Biochemist: The target is an ACT domain-containing protein from Entotheonella: MSCILRIILNSVNSLDEFKSIFSDNNIEIRHLNSDKSKYVILLEFNENIILDTLESYIEANQSDIISYRFIISIDTEYDTRIIDVPDNVVEAIRRLGGDVRFKYTFIDEDMDEDMDES

The starting nanobody is: QVQLVESGGGSVQAGGSLRLSCAASGVTFDIVRQGWFRQAPGKQREFVAAILVKPGPPYYADSVKGRFTITRDNAKNTMYLQMDSLKPEDTAVYYCNALVRYRGGPPEDYWGQGTQVTVSS

Modelled complex:
């Protein structure tokens, strides 16, 4: 299971501020596919994220933020699975709001077998 | 009413130093961010350095990291930018900025009038 915070921005200054503040975190930056004048930030959400800093960044740049969303990705070989969302992710959603999206990927291990059946 | 008064701009040779000051007046309790932005001729205004008042350390644009130092005197609401190892690329009008949240409203940006920094090679 992984958690990503996706932020869409329309300002290079807000992007540069983000890169500077979160330079020690794992981030990926792209242009938005549907509108190349906009930026997409993908921030890996883990225990190193300081929520007060993130909340302050969002407040300071709210006029330039188009949207942000938590994406919780689950890869499993099972058709059902119980997961616990980490406490820091729950707290971030409570404090920041925003949309939450769950992405579920079924991994079929049998498809990777060579056909060396005994 | 928040007003920002800048000082310390000027001309220096490459490799030199300048110190900018920005005094805020108009007493507020809710400054969200203070910082410096700059604008060179023909370019958009760009972020240089800032402090989110709650709670982080100062942060810097990559182009100035290690050369510029921002500090804040919380008691005076005064912000300083020490600029060392200046390069011709640092030539710009430097703007002091404060983002202030009033009770019951969204934060508002306040800007100084700007001060020219010119670095000759």
């Amino acid at each position: 299971m992984s958690c990503i915070l996706r932020i869409i921005l329309n300002s290079v200054n807000s992007l540069d501020e983000f890169k500077s503040i979160f330079s020690d975190n794992n981030i990926e930056i792209r242009h938005l596919n549907s509108d190349k004048s906009k930026y997409v930030i993908l921030l890996e959400f883990n225990e190193n994220i300081i929520l007060d800093t993130l909340e302050s960044y969002i407040e300071a740049n709210q006029s330039d933020i188009i949207s942000y969303r938590f994406i919780i990705s689950i890869d499993t070989e099972y058709d059902t699975r119980i997961i616990d969302v980490p406490d820091n992710v729950v707290e971030a959603i409570r404090r920041l709001g925003g949309d939450v999206r769950f992405k579920y990927t079924f991994i079929d291990e049998d498809m990777d077998e060579d056909m060396d059946e005994s | 009413q928040v007003q920002l008064v800048e000082s310390g701009g000027g001309s220096v040779q490459a490799g030199g130093s300048l110190r900018l000051s920005c005094a805020a007046s108009g007493v507020t309790f809710d400054i969200v961010r203070q910082g410096w932005f700059r604008q060179a001729p023909g370019k958009q205004r760009e972020f240089v350095a800032a402090i989110l008042v709650k709670p982080g350390p100062p942060y810097y644009a990559d182009s100035v990291k290690g050369r510029f130092t921002i500090t804040r005197d919380n008691a005076k609401n005064t912000m300083y930018l020490q600029m060392d190892s200046l390069k011709p690329e640092d030539t710009a009008v430097y703007y002091c900025n404060a983002l202030v949240r009033y009770r019951g409203g969204p934060p508002e940006d306040y800007w100084g009038q700007g001060t020219q920094v010119t670095v000759s090679s």

How does it sit?

Structural biologist: Against a helical surface. With sequential numbering rather than an antibody scheme, its framework meets target N13, D16, E17 and S20, while CDR2 reaches from target E17, S20 and I21 to D52 and S56. Binder R33 in CDR1 and R101 in CDR3 form salt bridges with target E17 and E59, respectively. All structures and binding changes here are computed, with no measurement to confirm them.

Biochemist: What does L52A+Y59H do in CDR2?

Structural biologist: It is predicted to be damaging. Binder L52 rests on target S56, and binder Y59 on target E17, S20 and I21. Smaller side chains may cover these less well, but the variant has no reliable pose.

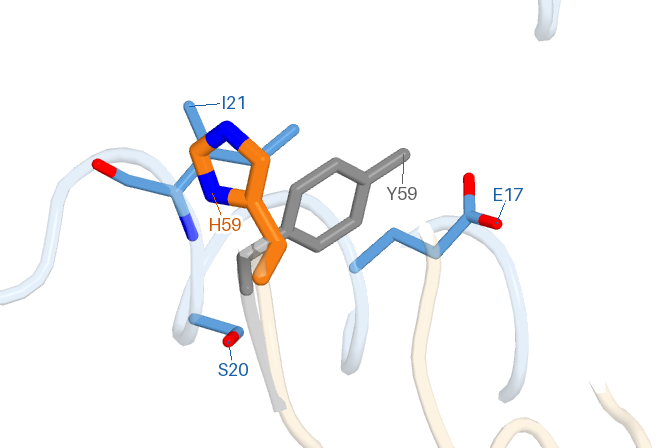
Y59H overlaid on the baseline pose, with the old side chain gray, the new one orange and target E17, S20 and I21 blue. Only one of the repeated predictions is pictured each time, with dashes for its possible hydrogen bonds; the discussion ignores those that don't recur across predictions.

Biochemist: And R33A+L52I?

Structural biologist: This pair is also predicted to be damaging. Alanine cannot keep the salt bridge to target E17, a plausible cause, though the pose is uncertain and neither mutation is isolated.

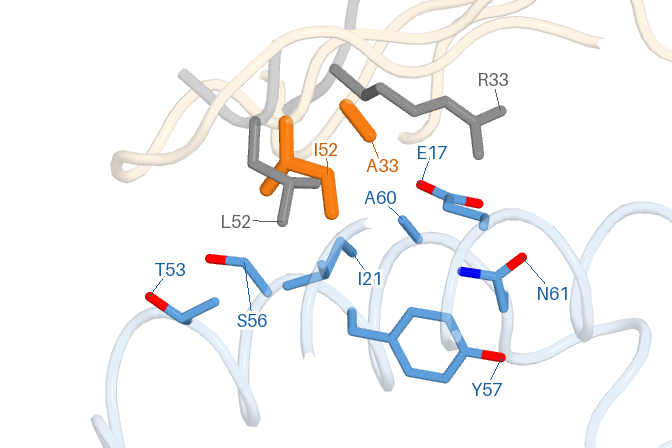
R33A+L52I beside target E17, I21, T53, S56, Y57, A60 and N61.

Biochemist: What about P55V in CDR2?

Structural biologist: It is predicted to be strongly advantageous and becomes the baseline. Proline touches only target D52, whereas valine also reaches T53 and S56. Binder Y59 gains a hydrogen bond to target E17, although binder K54 loses its backbone bond to target S56. A branched side chain and freer backbone may let the loop settle against the helix.

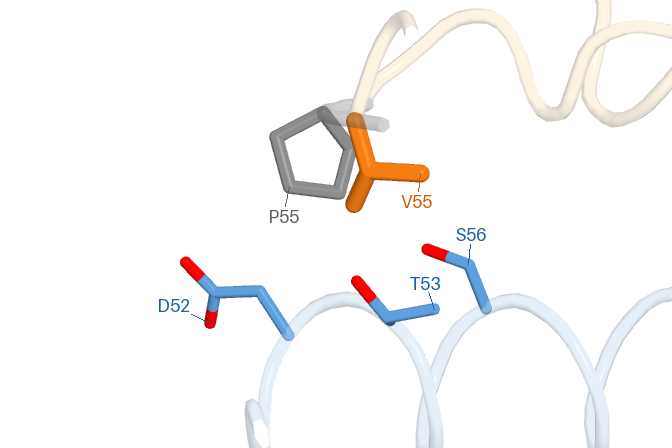
P55V beside target D52, T53 and S56.

Biochemist: How does P107A+D109N fare in CDR3?

Structural biologist: The prediction is that it is damaging. Binder position 107 loses its faint contact with target Q62, and the new N109 only grazes target A60. Binder V32 and L52 lose their packing on target A60 and Y57, respectively, which may account for the cost.

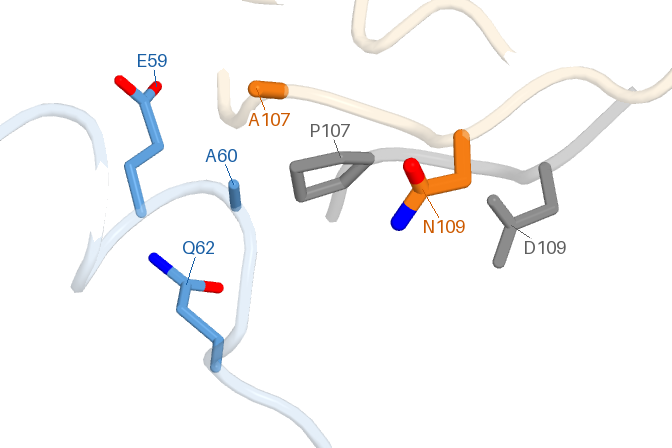
P107A+D109N beside target E59, A60 and Q62.

Biochemist: And L99A+P107A, in the same loop?

Structural biologist: Predicted to be advantageous, this pair joins the baseline. Binder A99 still meets target A60, A107 sits more firmly on target E59, and binder R33 gains packing on A60. Less bulk may allow a closer approach, but neither mutation can take sole credit.

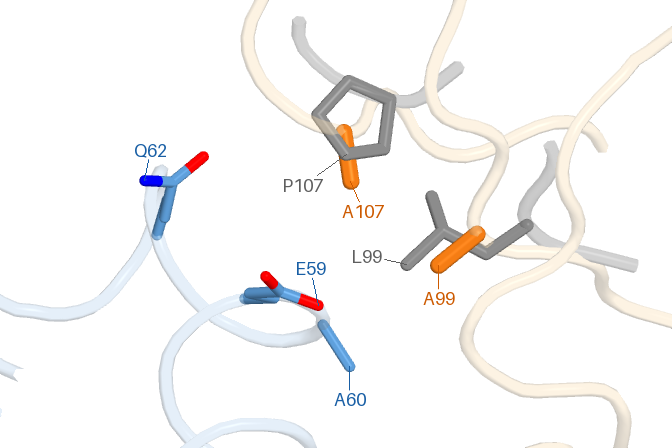
L99A+P107A beside target E59, A60 and Q62.

Biochemist: What happens with Y59N+A107N+D109F?

Structural biologist: It is predicted to be severely damaging. It removes the binder tyrosine that covers target E17, S20 and I21, while enlarging two CDR3 residues near target E59 and A60. Without a dependable pose, the cause stays open.

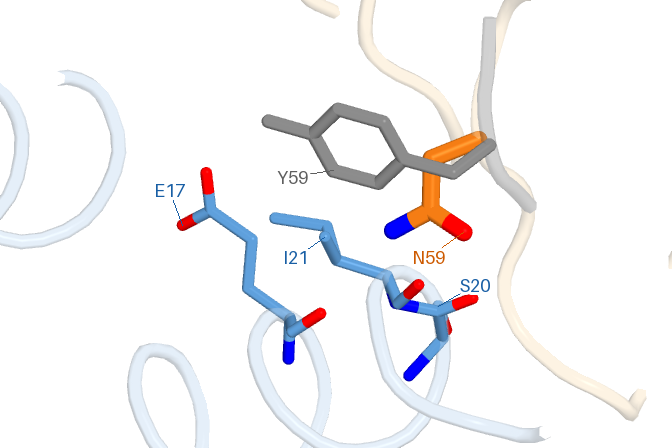
Y59N overlaid on the baseline pose beside target E17, S20 and I21.

Biochemist: And P57L+P106R+D109N?

Structural biologist: Together they are predicted to be advantageous, and all are carried forward. In CDR2, L57 brushes target I21 and T53. In CDR3, R106 lies against target Q62, which proline only grazed, and N109 hydrogen-bonds to the backbone of target A60. Binder K54 gains a salt bridge with target D52, though it also nears the like-charged target R95. P107A and D109N, unfavorable earlier as a pair, are now both present, so accompanying mutations seem to matter.

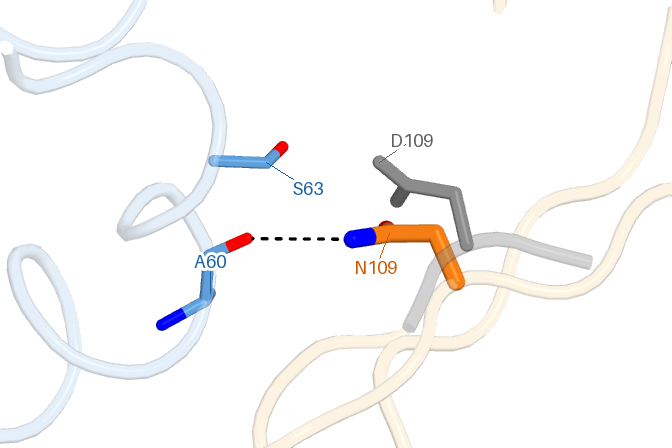
D109N beside target A60 and S63.

Biochemist: What about R33Y+Y59L+A107K?

Structural biologist: A strongly damaging effect is predicted. No trustworthy pose emerges, but both binder side chains that bond to target E17 are replaced, which may outweigh any benefit of a lysine near target E59.

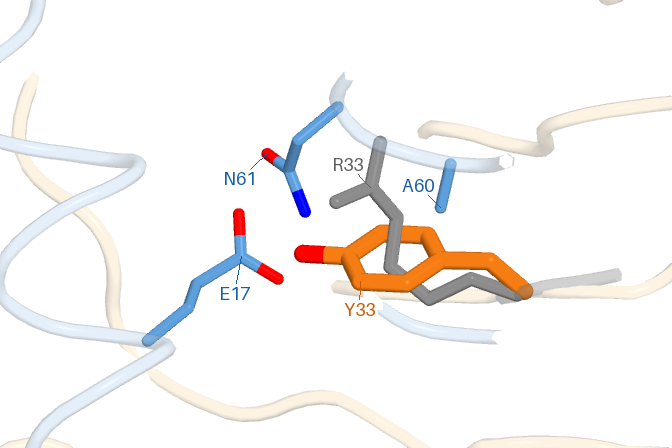
R33Y overlaid on the baseline pose beside target E17, A60 and N61.

Biochemist: What does Y59R do alone?

Structural biologist: It is predicted to be highly damaging. Arginine still touches target S20 and I21 but loses the packing and hydrogen bond at target E17. An opposite charge apparently cannot substitute for a well-placed ring.

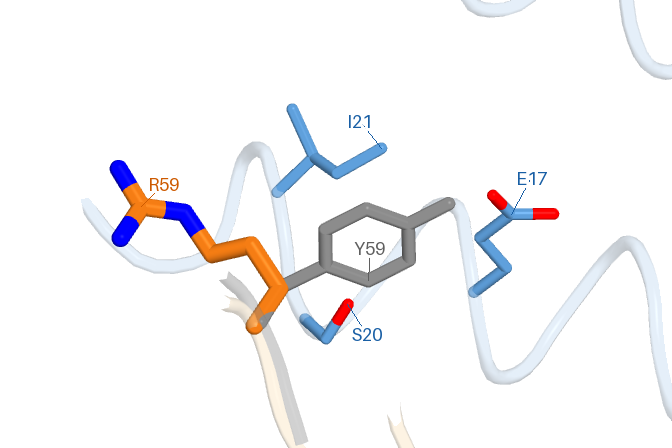
Y59R beside target E17, S20 and I21.

Biochemist: And R33L alone?

Structural biologist: That too is predicted to be highly damaging. Leucine contacts target E17 and A60 but forms neither the salt bridge to the first nor the hydrogen bond to the second's backbone. Binder R45 and F47 also lose their backbone bonds to target N13. Nonpolar contact seems insufficient here.

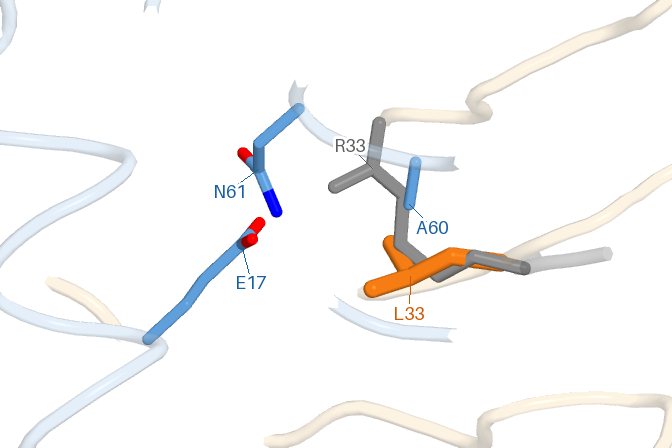
R33L beside target E17, A60 and N61.

Biochemist: How about R33L+Y59D+R101K?

Structural biologist: This variant is predicted to be severely damaging. Its pose is unresolved, but target E17 would lose its arginine partner and face a potentially repulsive aspartate. Whether binder K101 preserves the salt bridge to target E59 is unknown.

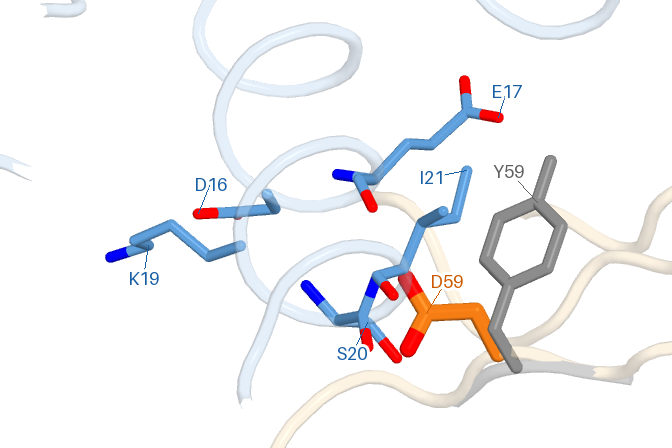
Y59D overlaid on the baseline pose beside target D16, E17, K19, S20 and I21.

Biochemist: And Y59Q?

Structural biologist: Glutamine is predicted to be very damaging. It keeps contact with target I21 but loses E17 and S20, suggesting that a flexible polar chain cannot reproduce tyrosine's broad, flat surface.

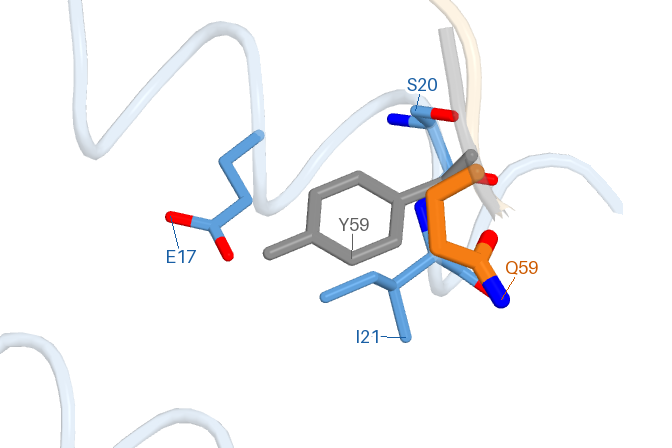
Y59Q beside target E17, S20 and I21.

Biochemist: What does N109I do?

Structural biologist: It is predicted to be tolerated, with no real change, so the baseline keeps N109. Isoleucine only skims target A60 and gives up the hydrogen bond to its backbone, which therefore looks dispensable.

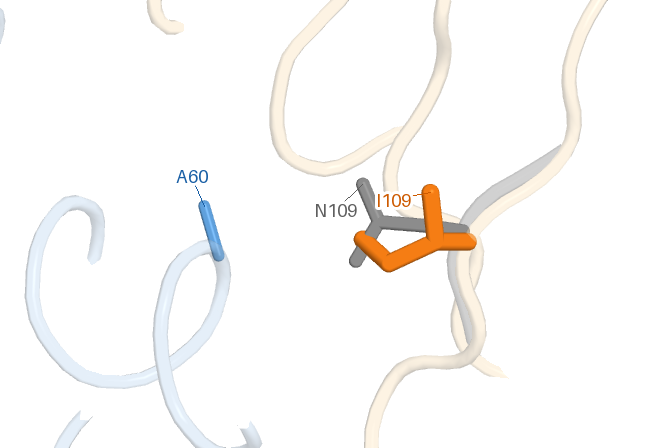
N109I beside target A60.

Biochemist: And V32A+Y59F+R106I?

Structural biologist: The combination is predicted to be strongly damaging. In CDR1, A32 keeps target A60 but loses S56 and E59. Binder F59 loses the hydrogen bond to target E17 and the contact with S20, while binder I106 meets target Q62 and S63. Framework bonds to target N13 also disappear. The tyrosine hydroxyl may matter, but this variant does not isolate it.

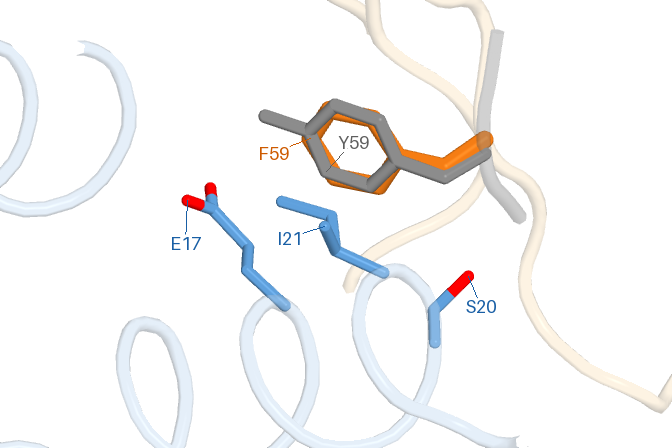
Y59F beside target E17, S20 and I21.

Biochemist: What about Q34D+L57Y+A107P?

Structural biologist: It is predicted to be damaging. Binder Y57 sits more fully on target I21 and T53, and binder P107 adds target Q62, yet binder R33 and R45 lose hydrogen bonds to target A60 and N13. Position 34 in CDR1 has no steady target contact either way, so any effect there is probably indirect.

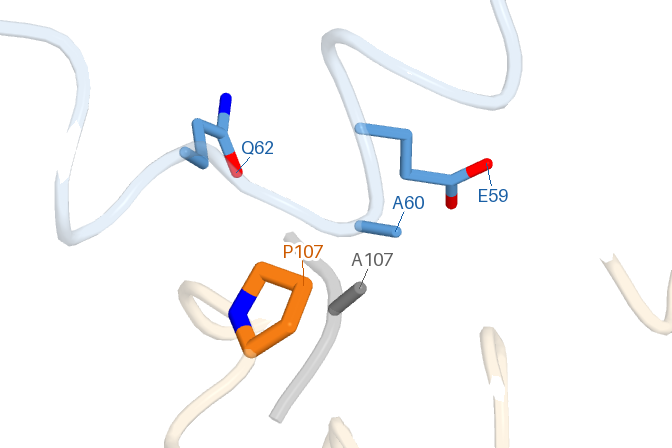
A107P beside target E59, A60 and Q62.

Biochemist: And R106T?

Structural biologist: Threonine is predicted to be tolerated, faring about the same, and the baseline stays. Contact with target Q62 becomes slight, suggesting that the long arginine contributes little there.

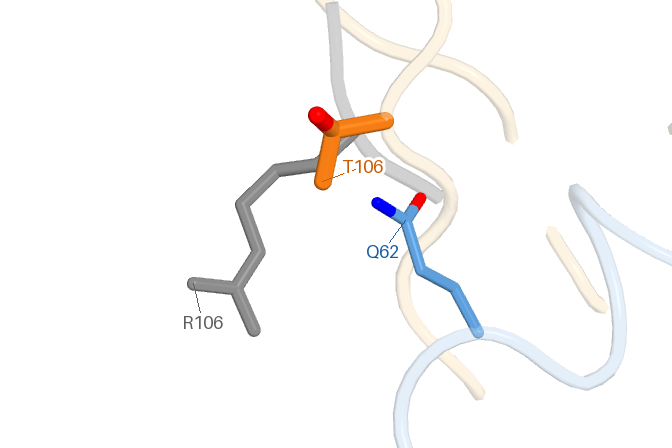
R106T beside target Q62.

Biochemist: Which design is best overall?

Structural biologist: The one carrying P55V+P57L+L99A+P106R+P107A+D109N. It has a confidently modelled interface and is predicted to bind far better than the start.

Its sequence is: QVQLVESGGGSVQAGGSLRLSCAASGVTFDIVRQGWFRQAPGKQREFVAAILVKVGLPYYADSVKGRFTITRDNAKNTMYLQMDSLKPEDTAVYYCNAAVRYRGGRAENYWGQGTQVTVSS

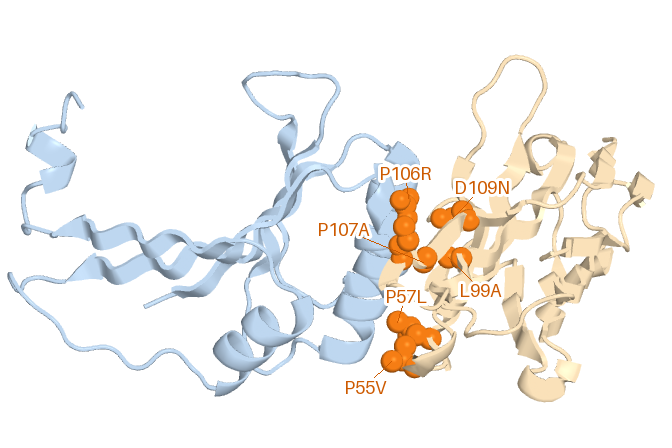
The final complex, with the target pale blue, the binder pale orange and side chains that differ from the start as orange spheres.

Biochemist: What does this target want from a binder?

Structural biologist: The predictions favor engaging target E17 through both an arginine at binder position 33 and a tyrosine at 59, whose ring also covers target S20 and I21. They favor valine over proline at binder 55, beside target D52, and alanines together at binder 99 and 107, against target A60 and E59.

The best design also has framework backbone bonds to target N13 and S20, and salt bridges from binder K54 and R101 to target D52 and E59, though no variant isolates their value. Binder positions 106 and 109 look more permissive. Above all, the predictions argue against replacing binder R33 or Y59, or trading their polar bonds for packing alone.